# Antibody mutations at the interface with a YlbF family regulator

The target is a YlbF family regulator from Eubacteriales: MRKMDKIRQCTENLKRAVQECEAYKGFQKARKELEAYPELREKVMAFRKRNYEIQNLKEEADVYAEMARLEEEYHEIRKNQIISDYLQNELALCCIMQRINLSLVEILDLDIGDFQDIIKW

The starting antibody Fv (each chain numbered sequentially, with H: for heavy, L: for light and no prefix for the target): VH: EVQLVQSGAEVKKPGSSVKVSCKASGGSIKFKEISWVRQAPGQGLEWMGAIIPFLKTINYAQKFQGRVTITADESTSTAYMELSSLRSEDTAVYYCARSEAGNPPYDYWGQGTLVTVSS VL: NFMLTQPHSVSESPGKTVTISCTRSSGNDRLIYVQWYQQRPGSAPTTVIYENDQRPSGVPDRFSGSIDSSSNSASLTISGLKTEDEADYYCQSLVDWFPTLVFGGGTKLTVL

All structures and outcomes here are computed predictions, judged at the binding interface rather than measured.

## 1. H:Ala101→Gly

H:Ala101 in CDR-H3 rests against Gln98 and Leu102. What happens when glycine removes its methyl group?

Result: Predicted binding is about the same, and the starting design remains the incumbent. Glycine only grazes these residues, Cys95 and Arg99, suggesting that the methyl contributes little.

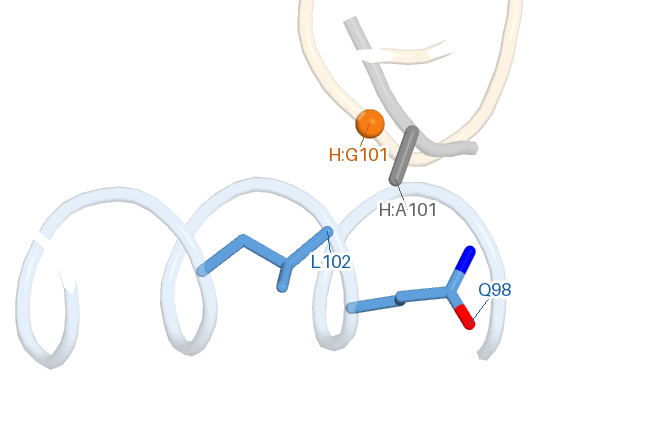
H:Ala101→Gly, with the old side chain in gray, the new residue in orange and target residues Gln98 and Leu102 in blue. Each close-up shows one of several predicted models, with close polar atoms joined by dashes; the text goes by what most predictions agree on, which may be fewer bonds.

## 2. L:Leu94→Phe and L:Phe98→Asn

In CDR-L3, L:Leu94 touches Leu91, while L:Phe98 lies against Met67 and Glu71. What if the first becomes aromatic and the second small and polar?

Result: The mutant is a comparable predicted binder and is set aside. L:Phe94 reaches Leu91, Ala92 and Cys95, while L:Asn98 finds no lasting partner. A gain may offset a loss, or neither may matter much.

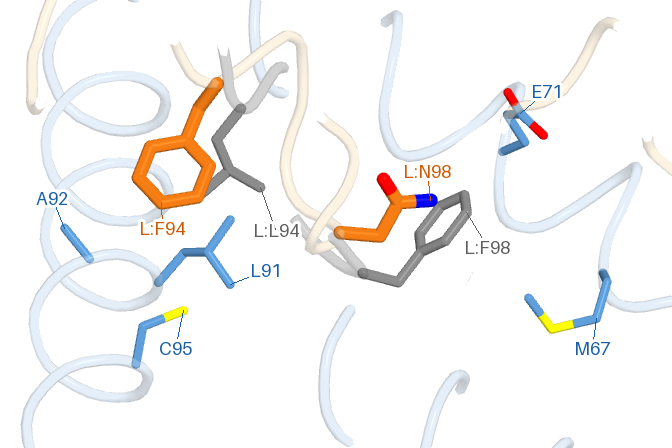
L:Leu94→Phe and L:Phe98→Asn with target Met67, Glu71, Leu91, Ala92 and Cys95.

## 3. L:Phe98→Tyr

How does adding a hydroxyl to L:Phe98, beside Met67 and Glu71, affect the design?

Result: It is neither a better nor a poorer predicted binder, so the incumbent stays. Tyrosine keeps the Met67 contact but leaves Glu71, whose contact with the ring appears dispensable.

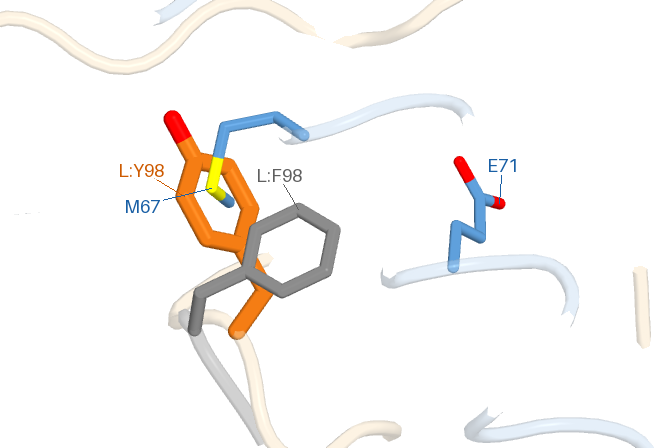
L:Phe98→Tyr with target Met67 and Glu71.

## 4. H:Phe54→Tyr

H:Phe54 in CDR-H2 meets Leu102, Val105, Asp111 and Ile112. What does a more polar ring do here?

Result: Predicted binding holds level, and the mutation is not kept. Tyrosine retains only Leu102 and Val105, which may be the hydrophobic contacts that matter most to this ring.

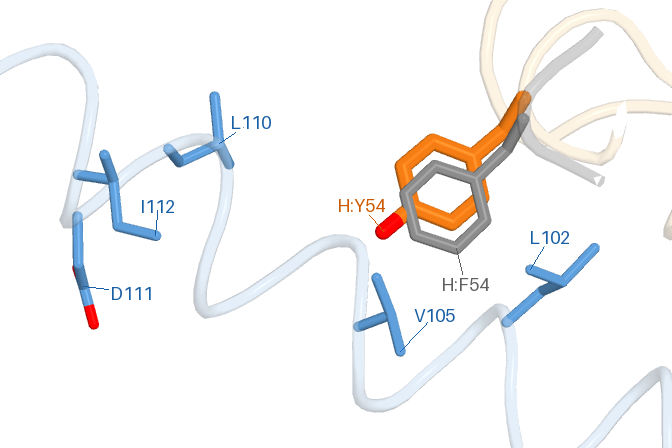
H:Phe54→Tyr with target Leu102, Val105, Asp111 and Ile112.

## 5. H:Pro104→Ala

H:Pro104 in CDR-H3 only brushes Arg99. What follows when alanine replaces its rigid ring?

Result: This is a better predicted binder and becomes the incumbent. Alanine itself hardly reaches Arg99, but the neighboring backbone gains hydrogen bonds, from H:Ala101 to Arg99 and from H:Gly102 to Gln98 and Arg99. Removing proline probably lets the loop settle against the target helix, although H:Glu100 loosens its contact with Arg99.

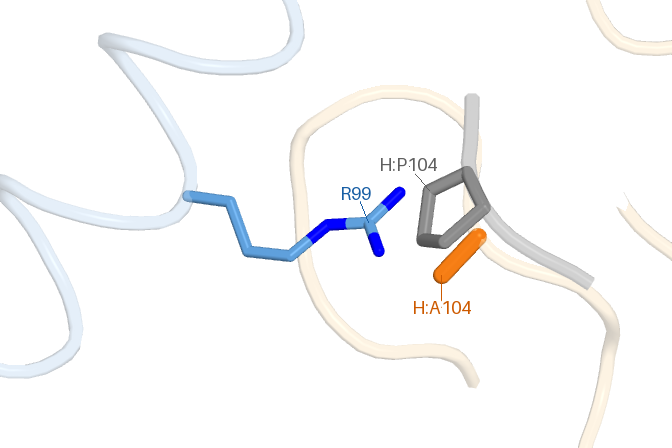
H:Pro104→Ala with target Arg99.

## 6. L:Tyr33→Ile

L:Tyr33 in CDR-L1 lies against Ala92 and Cys95 and hydrogen-bonds to the Ala92 backbone. How does isoleucine compare?

Result: The two are similar predicted binders, and tyrosine stays. Isoleucine loses the bond and merely skims Ala92. New hydrogen bonds from L:Asn28 to Lys79 and Gln81 may compensate.

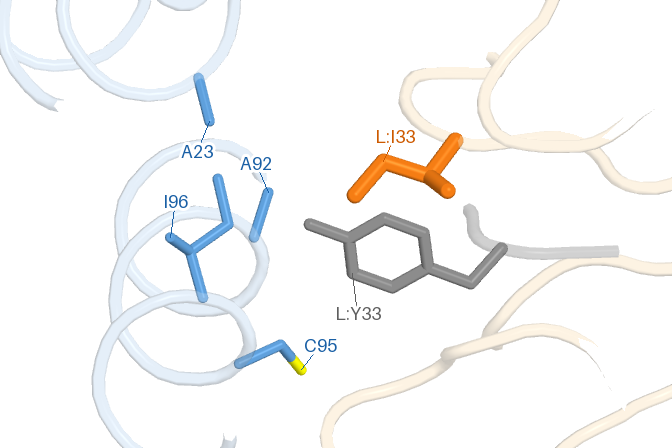
L:Tyr33→Ile with target Ala23, Ala92, Cys95 and Ile96.

## 7. L:Trp97→Thr

L:Trp97 in CDR-L3 contacts Phe47, Asn51 and Tyr74, and its backbone hydrogen-bonds to Tyr74. What if it shrinks to threonine?

Result: Little changes in predicted binding, and the incumbent stands. Threonine keeps only a packing contact with Tyr74. The contacts do not explain why so large a loss is tolerated.

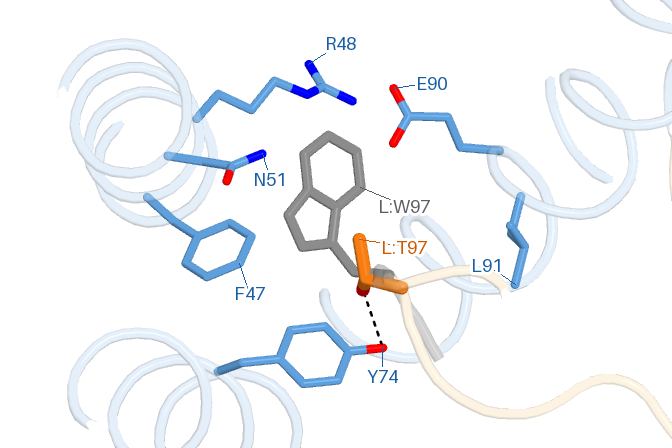
L:Trp97→Thr with target residues including Phe47, Asn51 and Tyr74.

## 8. H:Phe31→Arg

H:Phe31 in CDR-H1 sits against Val105, Glu106 and Asp109. How does a positive charge fare on this partly acidic surface?

Result: The mutant is a poorer predicted binder and is dropped. Arginine forms a salt bridge with Asp109 and touches Leu102 and Glu106, but leaves Val105. Aromatic cover for that valine seems worth more than the added charge pair.

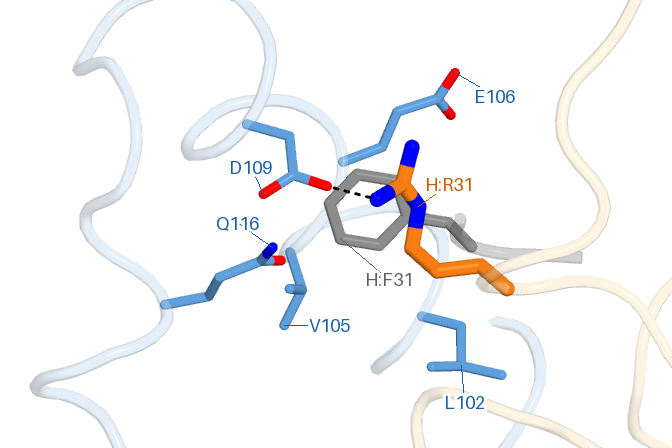
H:Phe31→Arg with target Leu102, Val105, Glu106 and Asp109.

## 9. H:Leu55→Phe and H:Ala104→Glu

H:Leu55 in CDR-H2 contacts Gln98 and Leu102, while H:Ala104 grazes Arg99. What comes of a ring at the first site and an acid at the second?

Result: Together they make a poorer predicted binder, and neither is kept. H:Phe55 has the same partners as leucine, and H:Glu104 forms a salt bridge with Arg99. However, the H:Lys30 salt bridge to Asp109 and the H:Ala101 backbone bond to Arg99 disappear. These losses may outweigh the gain, though neither mutation can be blamed alone.

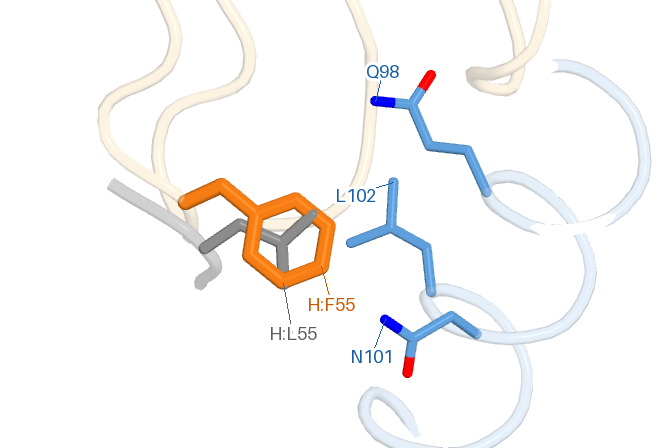
H:Leu55→Phe with target Gln98, Asn101 and Leu102.

## 10. H:Lys32→Ala

H:Lys32 in CDR-H1 forms a salt bridge with Glu106. What is the effect of trimming it to alanine?

Result: A far poorer predicted binder emerges, so lysine stays. Alanine makes no stable contact, and CDR-H3 also loses backbone bonds to Gln98 and Arg99. The salt bridge likely helps position the heavy chain along this helix.

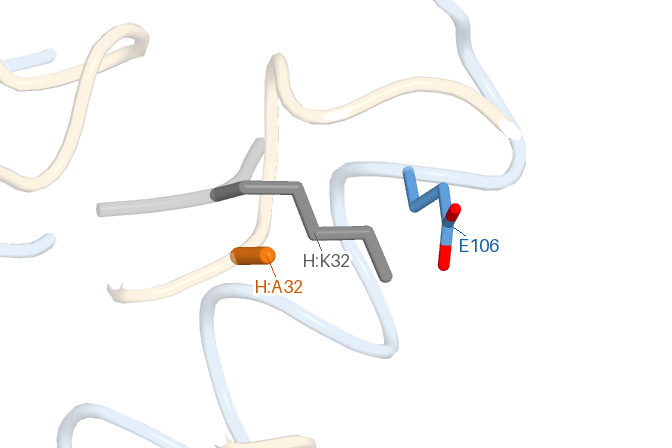
H:Lys32→Ala with target Glu106.

## 11. L:Arg30→Leu

L:Arg30 in CDR-L1 hydrogen-bonds to Gln88 through its backbone. Does an uncharged side chain make a difference?

Result: Predicted binding is much as before, and the incumbent is retained. Leucine preserves the bond and leans on Gln88. An interaction made by the backbone plausibly leaves the side chain free to vary.

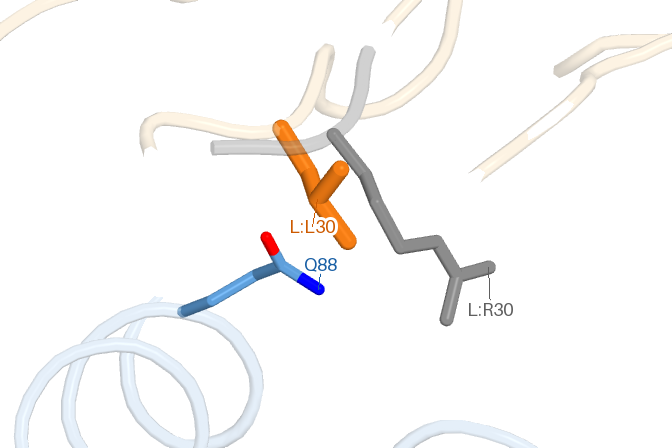
L:Arg30→Leu with target Gln88.

## 12. L:Asp96→Glu

L:Asp96 in CDR-L3 rests against Tyr74. What happens when the acid grows by one carbon?

Result: The mutant is an equivalent predicted binder and is not adopted. Glutamate makes only glancing contact with Tyr74, His75 and Leu91, suggesting that little depends on a close fit here.

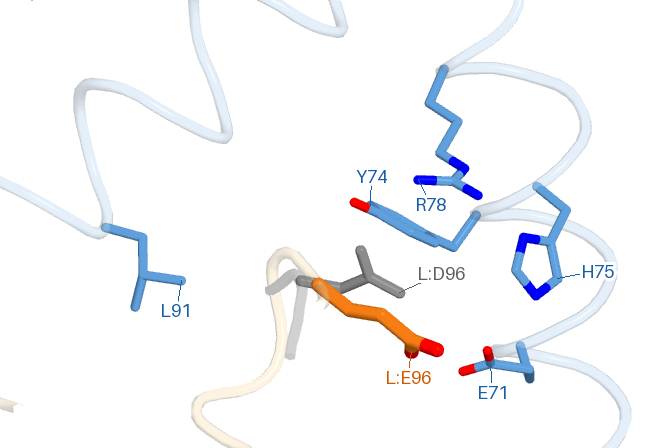
L:Asp96→Glu with target residues including Tyr74, His75 and Leu91.

## 13. H:Ala104→Trp

H:Ala104 scarcely reaches Arg99. How does a bulky aromatic residue do in its place?

Result: Tryptophan gives a poorer predicted binder, and alanine remains. The ring lies against Arg99, but the H:Ala101 backbone bond to that residue is lost, as in the mutant carrying H:Glu104. Larger side chains may disturb how the loop sits.

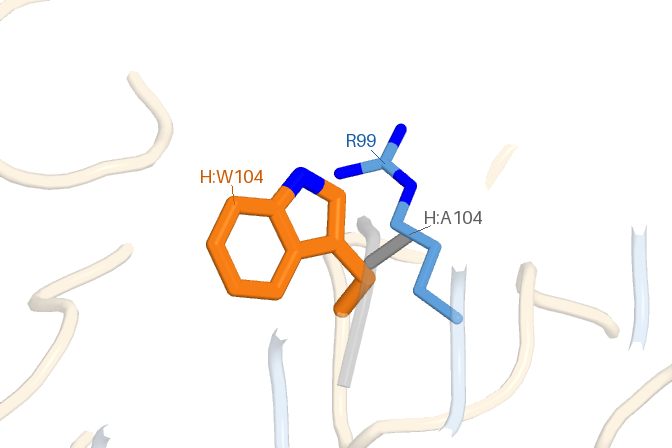
H:Ala104→Trp with target Arg99.

## 14. H:Phe54→Tyr

In the incumbent carrying H:Ala104, H:Phe54 touches Leu102 and Val105. What does tyrosine do in this setting?

Result: This time it yields a better predicted binder, the new incumbent. Tyrosine keeps both partners and adds Ile112. Elsewhere, H:Ile52 meets Leu102, H:Ala104 closes on Arg99, and the H:Asn103 backbone bonds to Arg99. The contrast with mutant 4 suggests that the benefit depends on the shape of CDR-H3.

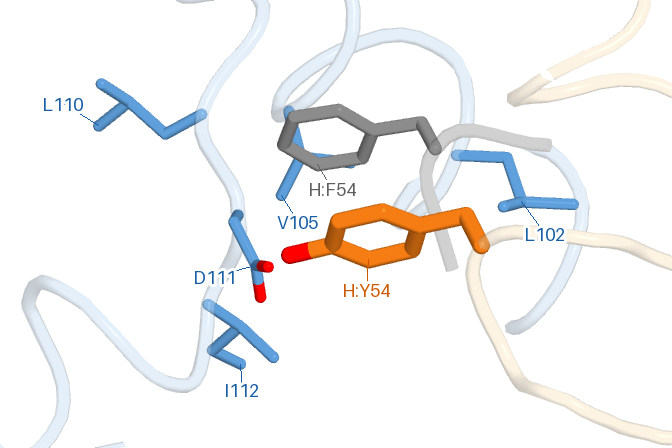
H:Phe54→Tyr with target Leu102, Val105, Asp111 and Ile112.

## 15. H:Gly102→Leu

The backbone of H:Gly102 in CDR-H3 hydrogen-bonds to Gln98 and Arg99. What if it carries a leucine side chain?

Result: As a predicted binder the mutant matches the incumbent, which stays. Leucine loses those bonds and only brushes Gln98, and neighboring backbone bonds to Arg99 also go. New packing of H:Ala101 against Arg99 and H:Asn103 against Cys95 may make up the difference.

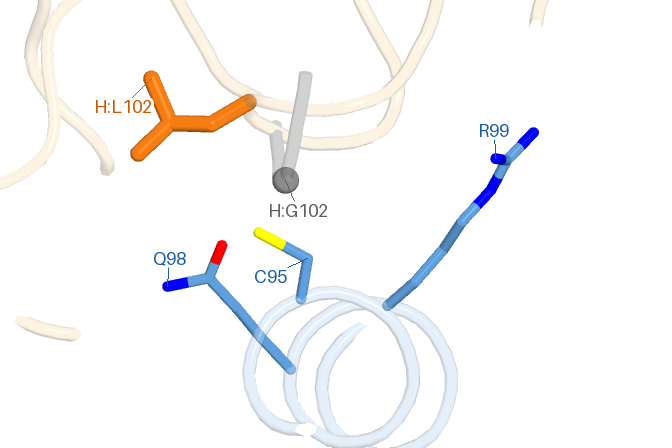
H:Gly102→Leu with target Cys95, Gln98 and Arg99.

## 16. H:Glu100→Arg and L:Ile32→Arg

H:Glu100 in CDR-H3 skims Arg99 and Leu102, while L:Ile32 in CDR-L1 contacts Gln88, Leu91 and Ala92. What does arginine at both sites do?

Result: Predicted binding stays about level, and neither mutation is carried forward. H:Arg100 sits near the like-charged Arg99. L:Arg32 keeps Gln88 and trades its hydrophobic partners for a hydrogen bond to Asn89. New polar contacts may balance the repulsion and lost packing.

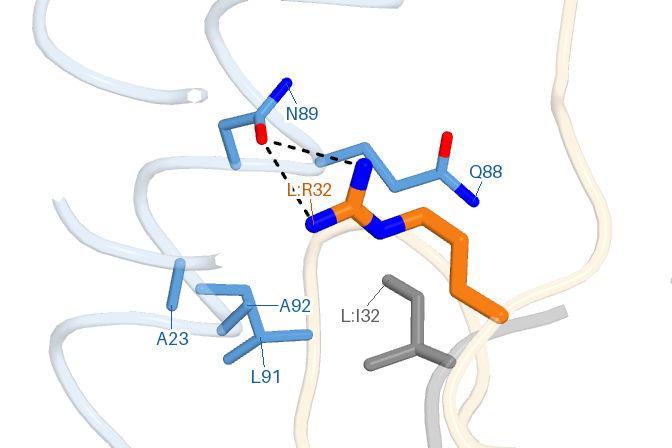
L:Ile32→Arg with target Gln88, Asn89, Leu91 and Ala92.

## 17. H:Gly102→Ala and L:Phe98→Arg

H:Gly102 bonds through its backbone to Gln98 and Arg99, and L:Phe98 now touches Met67. What follows from adding a methyl to the first and making the second positively charged?

Result: The pair makes a better predicted binder, which becomes the incumbent. L:Arg98 forms a salt bridge with Glu71. H:Ala102 just grazes Cys95, and CDR-H3 exchanges hydrogen bonds for packing much as in mutant 15. That exchange is neutral there, so the salt bridge is the likelier cause, but neither mutation is tested alone.

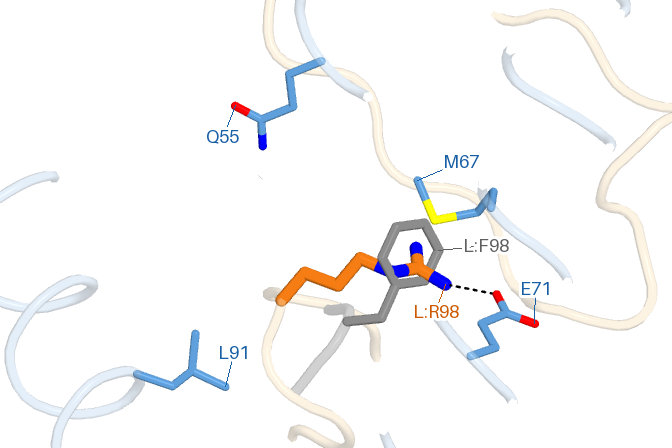
L:Phe98→Arg with target residues including Met67 and Glu71.

## The final design

The best design carries H:Phe54→Tyr, H:Gly102→Ala, H:Pro104→Ala and L:Phe98→Arg, and is a far better predicted binder than the start.

Its sequence: VH: EVQLVQSGAEVKKPGSSVKVSCKASGGSIKFKEISWVRQAPGQGLEWMGAIIPYLKTINYAQKFQGRVTITADESTSTAYMELSSLRSEDTAVYYCARSEAANAPYDYWGQGTLVTVSS VL: NFMLTQPHSVSESPGKTVTISCTRSSGNDRLIYVQWYQQRPGSAPTTVIYENDQRPSGVPDRFSGSIDSSSNSASLTISGLKTEDEADYYCQSLVDWRPTLVFGGGTKLTVL

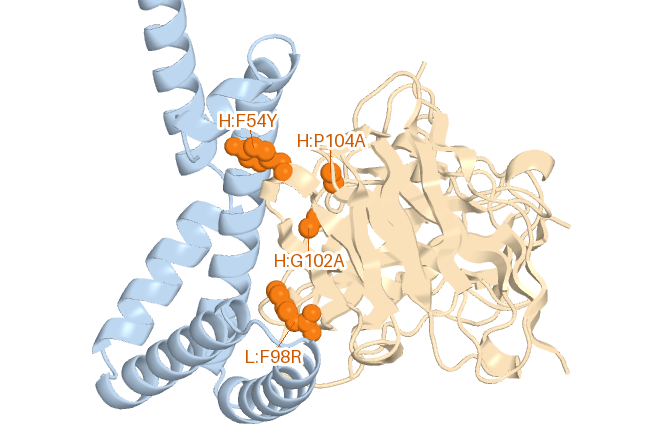
The whole final complex, with the target in pale blue, the binder in pale orange and side chains that differ from the start as orange spheres.

## What does this target want from a binder?

The predictions favor a heavy chain fitted closely to the target's helical stretch from Gln98 to Asp109. The clearest preference is for a positive side chain at H:32, where lysine pairs with Glu106. Beside it, they favor an aromatic ring at H:31 over Val105, and tyrosine at H:54 against Leu102 and Val105 once H:104 is alanine.

In CDR-H3, the predictions favor a small residue other than proline at H:104. The loop can then meet the surface around Arg99 through either backbone hydrogen bonds or packing.

The light chain is more tolerant, even at L:Tyr33 and L:Trp97, whose contacts look substantial. Arginine at L:98 facing Glu71 is favored, at least together with H:Ala102.

The changes to avoid are removing the H:Lys32 charge, swapping the H:Phe31 ring for arginine and adding bulk at H:104. A new salt bridge does not by itself ensure better predicted binding, and the one in the final design comes with the CDR-H1 contacts to Val105, Glu106 and Asp109 intact.